The starting design is a nanobody directed at a DUF302 domain-containing protein from Acetatifactor.

Target: MDRLAENQYKLDININQMKKVGFKFDHELEEYVYKFPVYKYNGIPLIFCKLGIDEDTKRIWFNVCDSNNILYSPYYYKEFGKNRIIPQIEKEILKVLNKLKATKVN

Starting nanobody: EVQLVESGGGLVQAGGSLGLSCSASGLTGVFVRSGWYRQAPGKQREFVARIYLLGNTAYADTVKGRFTISRDNAKNTVYLQMNSLKPEDTAVYYCSSVLADNTRYWGQGTLVTVSS

Here is the predicted structure of the unmutated complex.
């Protein structure tokens, strides 16, 4: 199985439930986005996931970024080689998906 | 300034094929997701297809199996290959792309007319 990616999970969640979890409305995107840390070093969050629900498909999208909202390239590009942080990032994203009761789609 | 420009629209007979392109200019980053939407006269704009940064795709049920979205990152271009076209596919097709900072851009649209 390849890298944990977008469009692999669906979630039926209403706006009140989103706000309770910590989703915030993004005015540029006009969507609710949940941002959470996926890697910390000495308690300092360095890598984050931004997660939302595609309004058209009800499937989950997410992006892995650093603290400056720059994409964490090793997650996305194979030429960066193996990266021991990636499995931890995937584990933390899966924890959030489970907390949200998201279900995997085929 | 980032600009998206669609091209490839035109008149085609039912059962035919047409390829659309969406080229980005002024881009200083990568799009984390891109998509195609369409709007027929007098109707609301509807989702057609989306491609995500890791390559996964999604399609509206009405086009699944007939349309294919793809991307060429070196050219900053997103494509929509439309096969087995129907008169119901007649619309202005728009591309939209989102940057990692959640800024969304839209193209101006390209008209596709499918005659019976």
């Amino acid at each position: 199985m390849d890298r944990l990616a977008e469009n692999q999970y669906k979630l039926d969640i209403n706006i009140n439930q989103m706000k309770k979890v910590g989703f915030k409305f993004d005015h540029e995107l006009e969507e609710y986005v949940y941002k959470f840390p996926v890697y910390k070093y000495n308690g300092i969050p360095l890598i984050f996931c931004k997660l939302g629900i595609d309004e058209d498909t009800k499937r989950i999208w997410f992006n892995v970024c650093d603290s400056n909202n720059i994409l964490y390239s090793p997650y996305y590009y194979k030429e960066f080689g193996k990266n021991r942080i990636i499995p931890q990032i995937e584990k933390e994203i899966l924890k959030v998906l489970n907390k949200l009761k998201a279900t995997k789609v085929n | 300034e980032v600009q998206l420009v669609e091209s490839g629209g035109g008149l085609v007979q039912a059962g035919g094929s047409l390829g659309l392109s969406c080229s980005a200019s002024g881009l200083t980053g990568v799009f984390v997701r891109s998509g195609w939407y369409r709007q027929a006269p007098g109707k609301q704009r509807e989702f057609v297809a989306r491609i995500y940064l890791l390559g996964n795709t999604a399609y509206a049920d009405t086009v699944k199996g007939r349309f294919t979205i793809s991307r060429d990152n070196a050219k900053n271009t997103v494509y929509l290959q439309m096969n087995s076209l129907k008169p119901e596919d007649t619309a202005v097709y728009y591309c939209s792309s989102v940057l990692a900072d959640n800024t969304r851009y839209w193209g101006q649209g390209t008209l596709v007319t499918v005659s019976s």

Numbering is sequential along each chain, not by an antibody scheme. The binder's CDR2 lies against target Glu6, Asn7, Asp54, Asp56 and Tyr76. CDR1 meets target Trp61, Asn63 and Leu71, while CDR3 reaches target Leu29, Glu31 and Lys50. All structures and binding effects here are computed, not measured.

Each variant mutates the current lead, initially this design, and is compared with it. Only improvements carry forward.

## Variant 1

Would R50P with T103S be predicted to disrupt binding?

Result: Yes, predicted binding suffers. Arg50 in CDR2 forms salt bridges with target Asp54 and Asp56, whereas proline makes no steady contact. CDR3 position 103 only grazes target Glu28 either way, so the lost charge pairing is the likelier cause.

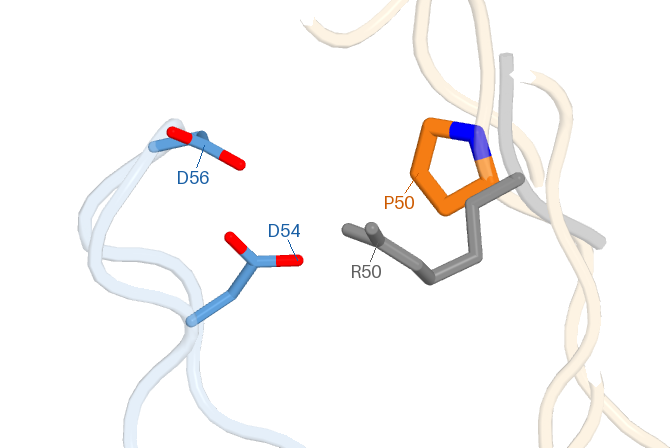
R50P beside target Asp54 and Asp56, with the old side chain gray, the new orange and target residues blue. Each close-up shows one of several predicted models, with close polar atoms joined by dashes; the text goes by what most predictions agree on, which may be fewer bonds.

## Variant 2

In the model, does L54V with D101N tighten or loosen the complex?

Result: Neither; it is about unchanged. In CDR2, the shorter Val54 keeps target Tyr76 but loses Ala5 and Tyr75, contacts that seem dispensable. CDR3's Asn101, like the aspartate, hardly engages the target.

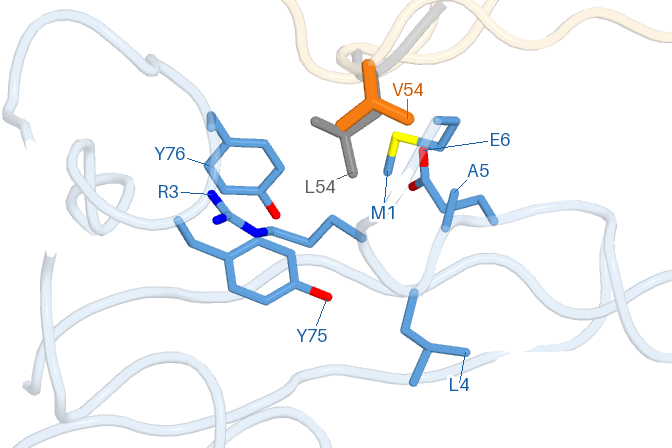
L54V near target Ala5, Tyr75 and Tyr76.

## Variant 3

Going by predicted binding, would I regret ordering V30K?

Result: Probably; it gets worse. Val30 in CDR1 rests against target Leu71, while lysine meets Tyr77 instead. A compact hydrophobic group probably suits that leucine better than a long, charged one.

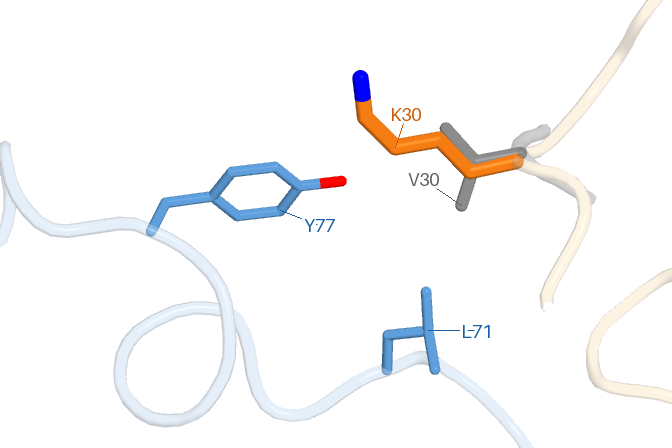
V30K with target Leu71 and Tyr77.

## Variant 4

Would N102R be expected to disrupt binding?

Result: Yes, modelled binding weakens. Asn102 in CDR3 hydrogen-bonds to target Asp26 and packs against it and Leu29. Arginine merely brushes target Glu28 and Leu29, suggesting that fit matters more than an attractive charge.

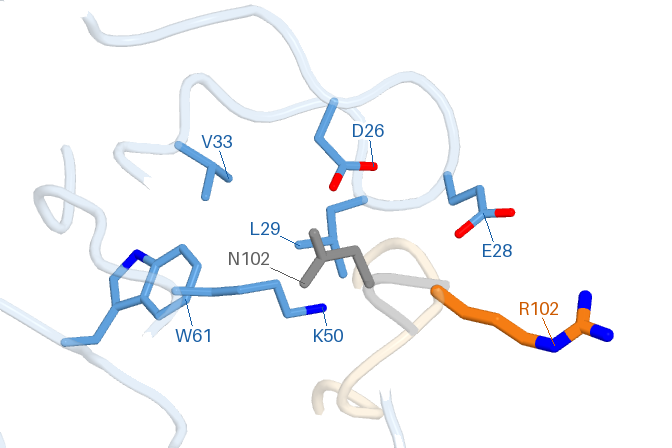
N102R near target Asp26, Glu28 and Leu29.

## Variant 5

Does R33M with R50A tighten or loosen the modelled complex?

Result: It loosens it greatly, leaving no reliable binding pose. In the lead, CDR1's Arg33 lies against target Trp61 and Arg50 pairs with target Asp54 and Asp56. Removing both positive charges may be costly on this acidic surface.

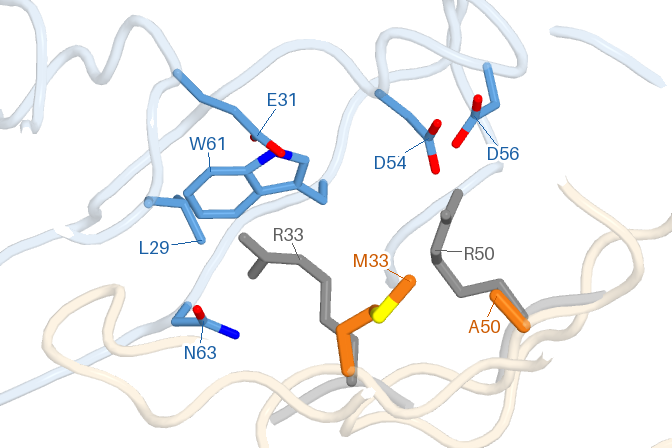
R33M and R50A laid onto the earlier design's pose, near target Asp54, Asp56 and Trp61.

## Variant 6

Is L53V with L54S an order I'd regret, judging by the prediction?

Result: Not really; predicted binding holds about steady. In CDR2, Val53 keeps target Tyr76 but loses Leu71. Ser54 trades leucine's packing for a hydrogen bond to target Glu6, so position 54 apparently need not be hydrophobic.

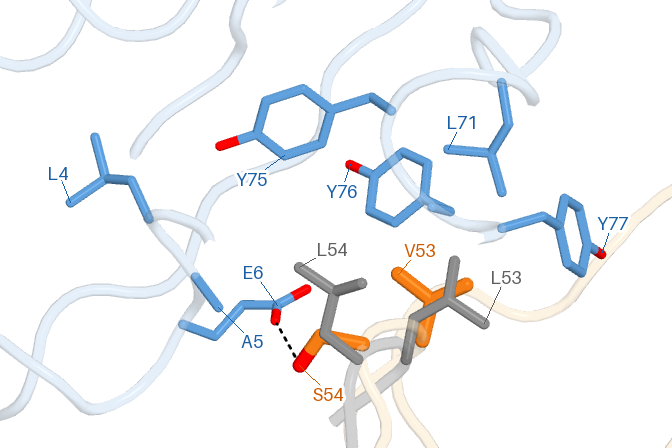
L53V and L54S near target Glu6, Leu71 and Tyr76.

## Variant 7

Would L53V with A100N disrupt binding in the model?

Result: No, it looks essentially undisturbed. This time Val53 retains both target Leu71 and Tyr76. In CDR3, Asn100 keeps alanine's backbone hydrogen bond to target Lys50 and exchanges packing on Leu71 for a bond to Asn69's backbone, perhaps an even trade.

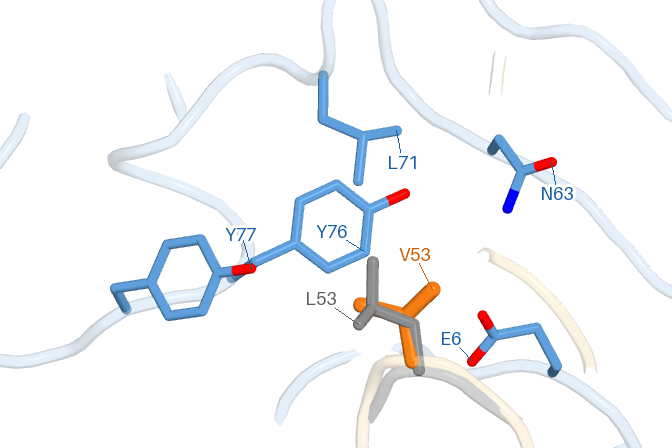
L53V with target Leu71 and Tyr76.

## Variant 8

Computationally, does Y52G with D101V tighten or loosen the complex?

Result: It loosens it. Tyr52 in CDR2 packs against target Glu6, Asn7 and Trp61 and hydrogen-bonds to Asp54; glycine only skims Glu6. Val101 gains contact with target Lys50, Asn63, Cys65 and Asn69, which seemingly cannot make up for the missing ring.

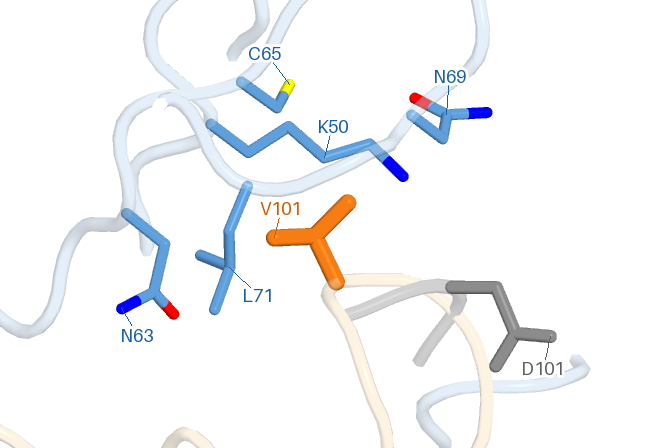
D101V among target Lys50, Asn63, Cys65 and Asn69.

## Variant 9

On modelled binding, would I regret ordering A58L?

Result: Not really; little changes. The larger CDR2 side chain turns glancing contact into packing against target Asn7, Thr57 and Arg59. However, binder Tyr52 loses target Asp54 and Trp61, which may cancel the gain.

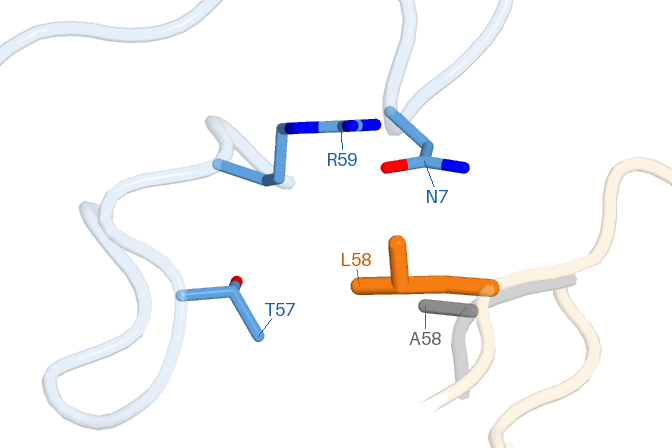
A58L with target Asn7, Thr57 and Arg59.

## Variant 10

Is Y52I predicted to disrupt binding?

Result: Yes, severely, and the model finds no convincing pose. Isoleucine is hydrophobic, but offers neither a flat ring for target Trp61 nor a hydrogen-bonding group for Asp54. This single mutation shows how heavily the modelled complex relies on the tyrosine.

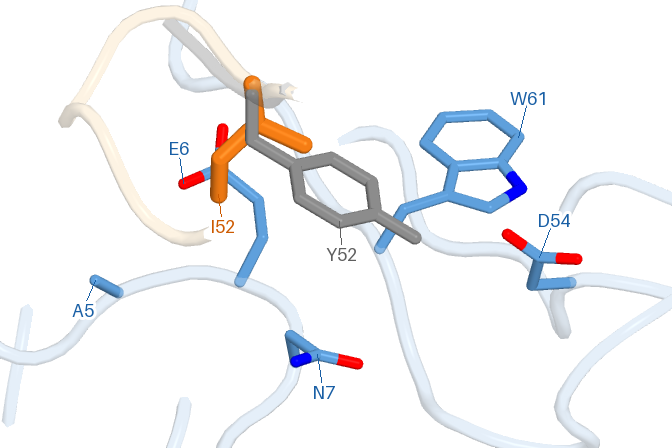
Y52I laid onto the earlier design's pose, near target Asn7, Asp54 and Trp61.

## Variant 11

In the model, does R33Y with N56Y tighten or loosen the complex?

Result: It loosens it drastically, with no trustworthy pose. In the lead, Arg33 meets target Trp61 and CDR2's Asn56 hydrogen-bonds to target Glu6's backbone. The bulky rings may not fit, but neither mutation can be singled out.

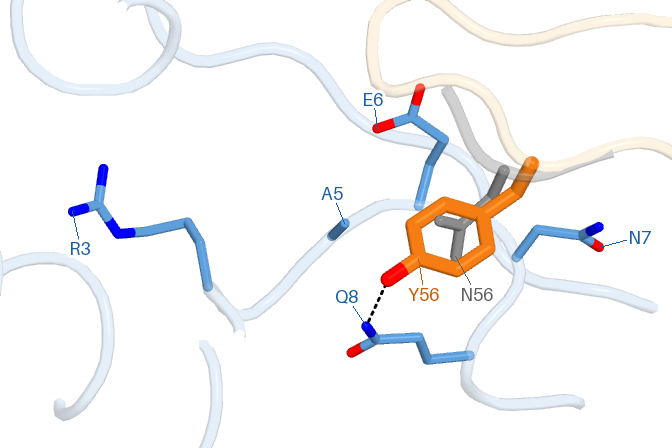
N56Y near target Glu6, Asn7 and Gln8.

## Variant 12

Would the binding prediction make me regret ordering V98P?

Result: No, predicted binding improves, and this becomes the current lead. Proline packs against target Leu29, just as valine does. Further along CDR3, Ala100 gains a backbone-to-backbone hydrogen bond with target Leu71, and Asn102 bonds to target Asn69's backbone, though some packing elsewhere is lost. Proline restricts the backbone and may hold the loop in a favorable shape.

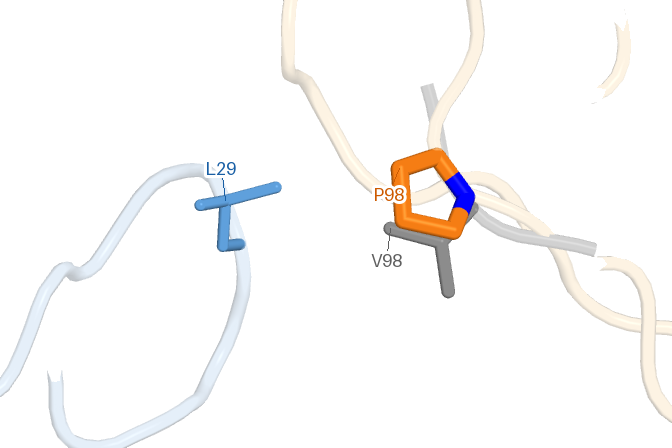
V98P against target Leu29.

## Variant 13

Would L54I disrupt computed binding?

Result: No, it appears largely undisturbed. Isoleucine keeps target Ala5 but loses Tyr76, and binder Asn56 loses its bond to target Glu6. Again, this part of CDR2 seems forgiving.

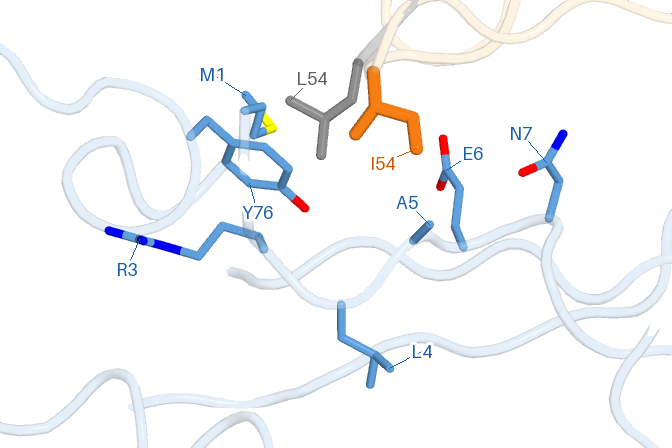
L54I near target Ala5, Glu6 and Tyr76.

## Variant 14

Does R33H with D101N tighten or loosen the predicted complex?

Result: It tightens it greatly, and both mutations join V98P in the current lead. Arg33, in the V98P design, salt-bridges target Glu31, hydrogen-bonds to Asn63 and packs against Trp61. Histidine gives up Asn63 but lies against both Glu31 and Trp61, hydrogen-bonding to the glutamate. Binder Tyr52 also gains a bond to target Thr57.

Position 101 only grazes target Asn69 and Ile70, before and after. A compact polar ring may suit position 33, but losing the negative charge at 101 could also help, so the credit stays with the pair.

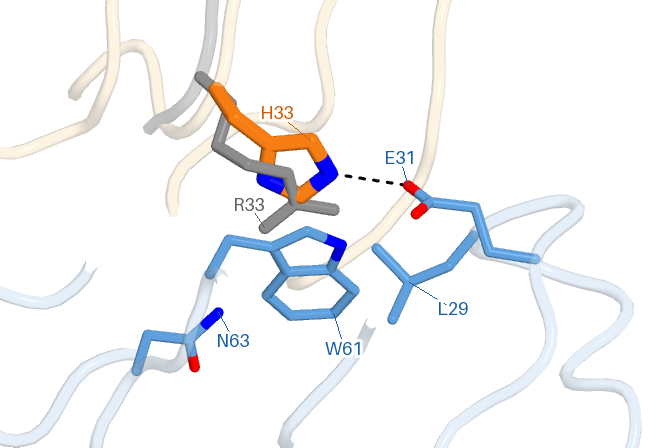
R33H with target Glu31, Trp61 and Asn63.

## Variant 15

Is V32T with L54R something I'd regret ordering, as modelled?

Result: Not really; predicted binding stays similar. Thr32 in CDR1 settles against target Asn63, which valine only brushes in this lead. Position 54 stays loosely engaged near target Ala5 and Glu6, perhaps explaining why even arginine is tolerated.

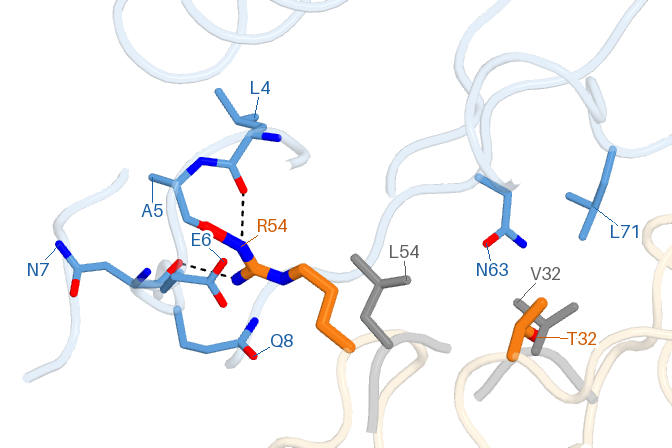
V32T and L54R near target Ala5, Glu6 and Asn63.

## Variant 16

Would Y52L be expected to disrupt binding?

Result: Yes, predicted binding falls sharply. Tyr52 now packs against target Asn7, Asp54, Arg59 and Trp61 and hydrogen-bonds to Asp54 and Thr57. Leucine makes only glancing contact with target Glu6 and Asp54. As with isoleucine, hydrophobic bulk alone seems insufficient.

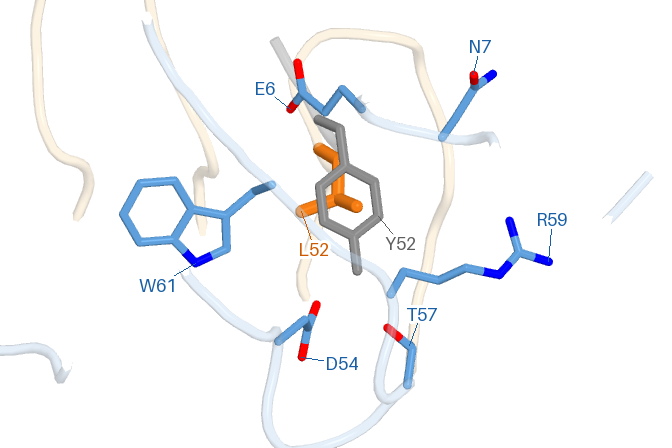
Y52L among target Asp54, Thr57, Arg59 and Trp61.

## Variant 17

In the model, does L53S with N101D tighten or loosen the complex?

Result: It loosens it. Ser53 keeps target Tyr76 and adds hydrogen bonds to Glu6, but binder Tyr52 loses its bond to target Thr57. The restored Asp101 remains peripheral. Either reduced hydrophobicity or the returning charge could be responsible; the contacts do not settle it.

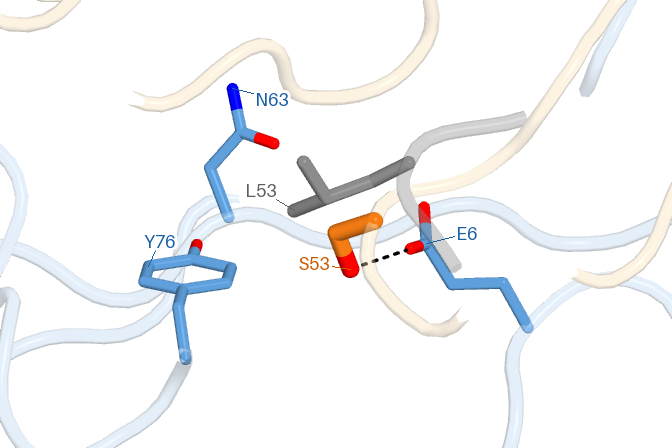
L53S with target Glu6 and Tyr76.

## Variant 18

By the model's account of binding, would I regret ordering A100G with T103P?

Result: Probably; it gets much worse. Gly100 loses alanine's packing and backbone bond with target Leu71, and Pro103 loses threonine's faint contacts. Binder Asn102 also lets go of target Asn63 and Asn69. Glycine adds flexibility and proline adds constraint, so either could reshape CDR3.

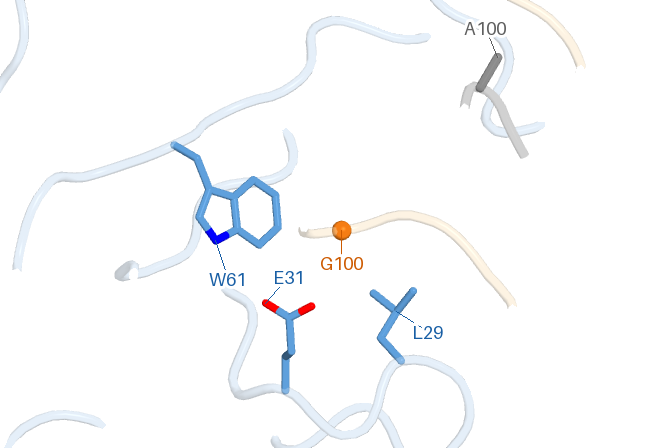
A100G, with the old binder laid onto the new pose, near target Leu29, Glu31 and Trp61.

## Variant 19

Would N102R with T103Y disrupt modelled binding?

Result: Yes, it weakens. Arg102 swaps asparagine's hydrogen bonds to target Asn63 and Asn69 for one to Asn68's backbone, while still touching Asn69. Tyr103 gains packing against target Glu28, but binder Ala100 loses target Leu71. The earlier setback with N102R alone makes arginine the likelier cause.

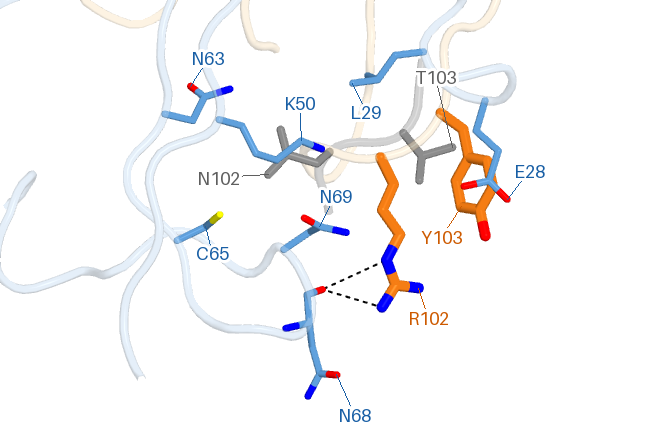
N102R and T103Y near target Glu28, Asn63, Asn68 and Asn69.

## What this target wants from a binder

The best design overall is variant 14, carrying R33H, V98P and D101N. It is predicted to bind far better than the start, with a confidently modelled interface.

Final nanobody: EVQLVESGGGLVQAGGSLGLSCSASGLTGVFVHSGWYRQAPGKQREFVARIYLLGNTAYADTVKGRFTISRDNAKNTVYLQMNSLKPEDTAVYYCSSPLANNTRYWGQGTLVTVSS

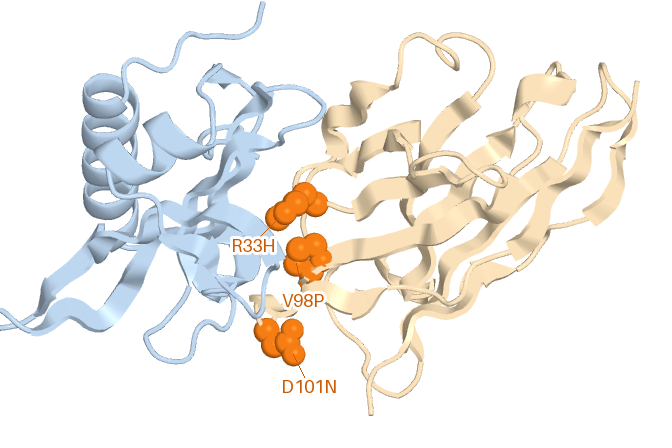
The final complex, with the target pale blue, the binder pale orange and side chains that differ from the start as orange spheres.

In CDR2, the predictions favor Tyr52, whose ring and hydroxyl suit the site around target Asp54, Thr57 and Trp61, and a positive Arg50 facing target Asp54 and Asp56. In CDR1, they favor a small hydrophobic residue at 30 against target Leu71, and His33 between target Glu31 and Trp61, tested together with a neutral Asn101.

In CDR3, they favor Pro98 on target Leu29, a position 100 whose backbone can hydrogen-bond to the target, and a short, polar Asn102. Binder Arg104 pairs with target Glu31 and framework Phe47 packs against target Asp56 and Thr57, though neither is varied here. Position 54 accepts diverse side chains, and 32 and 58 show some tolerance.

The predictions argue against aliphatic replacements for Tyr52, lysine at 30 and arginine at 102. They also disfavor every pair that removes Arg50 or puts methionine or tyrosine at 33, along with L53S plus N101D and A100G plus T103P. Extra contacts appear worth little when they cost the ones that anchor the interface.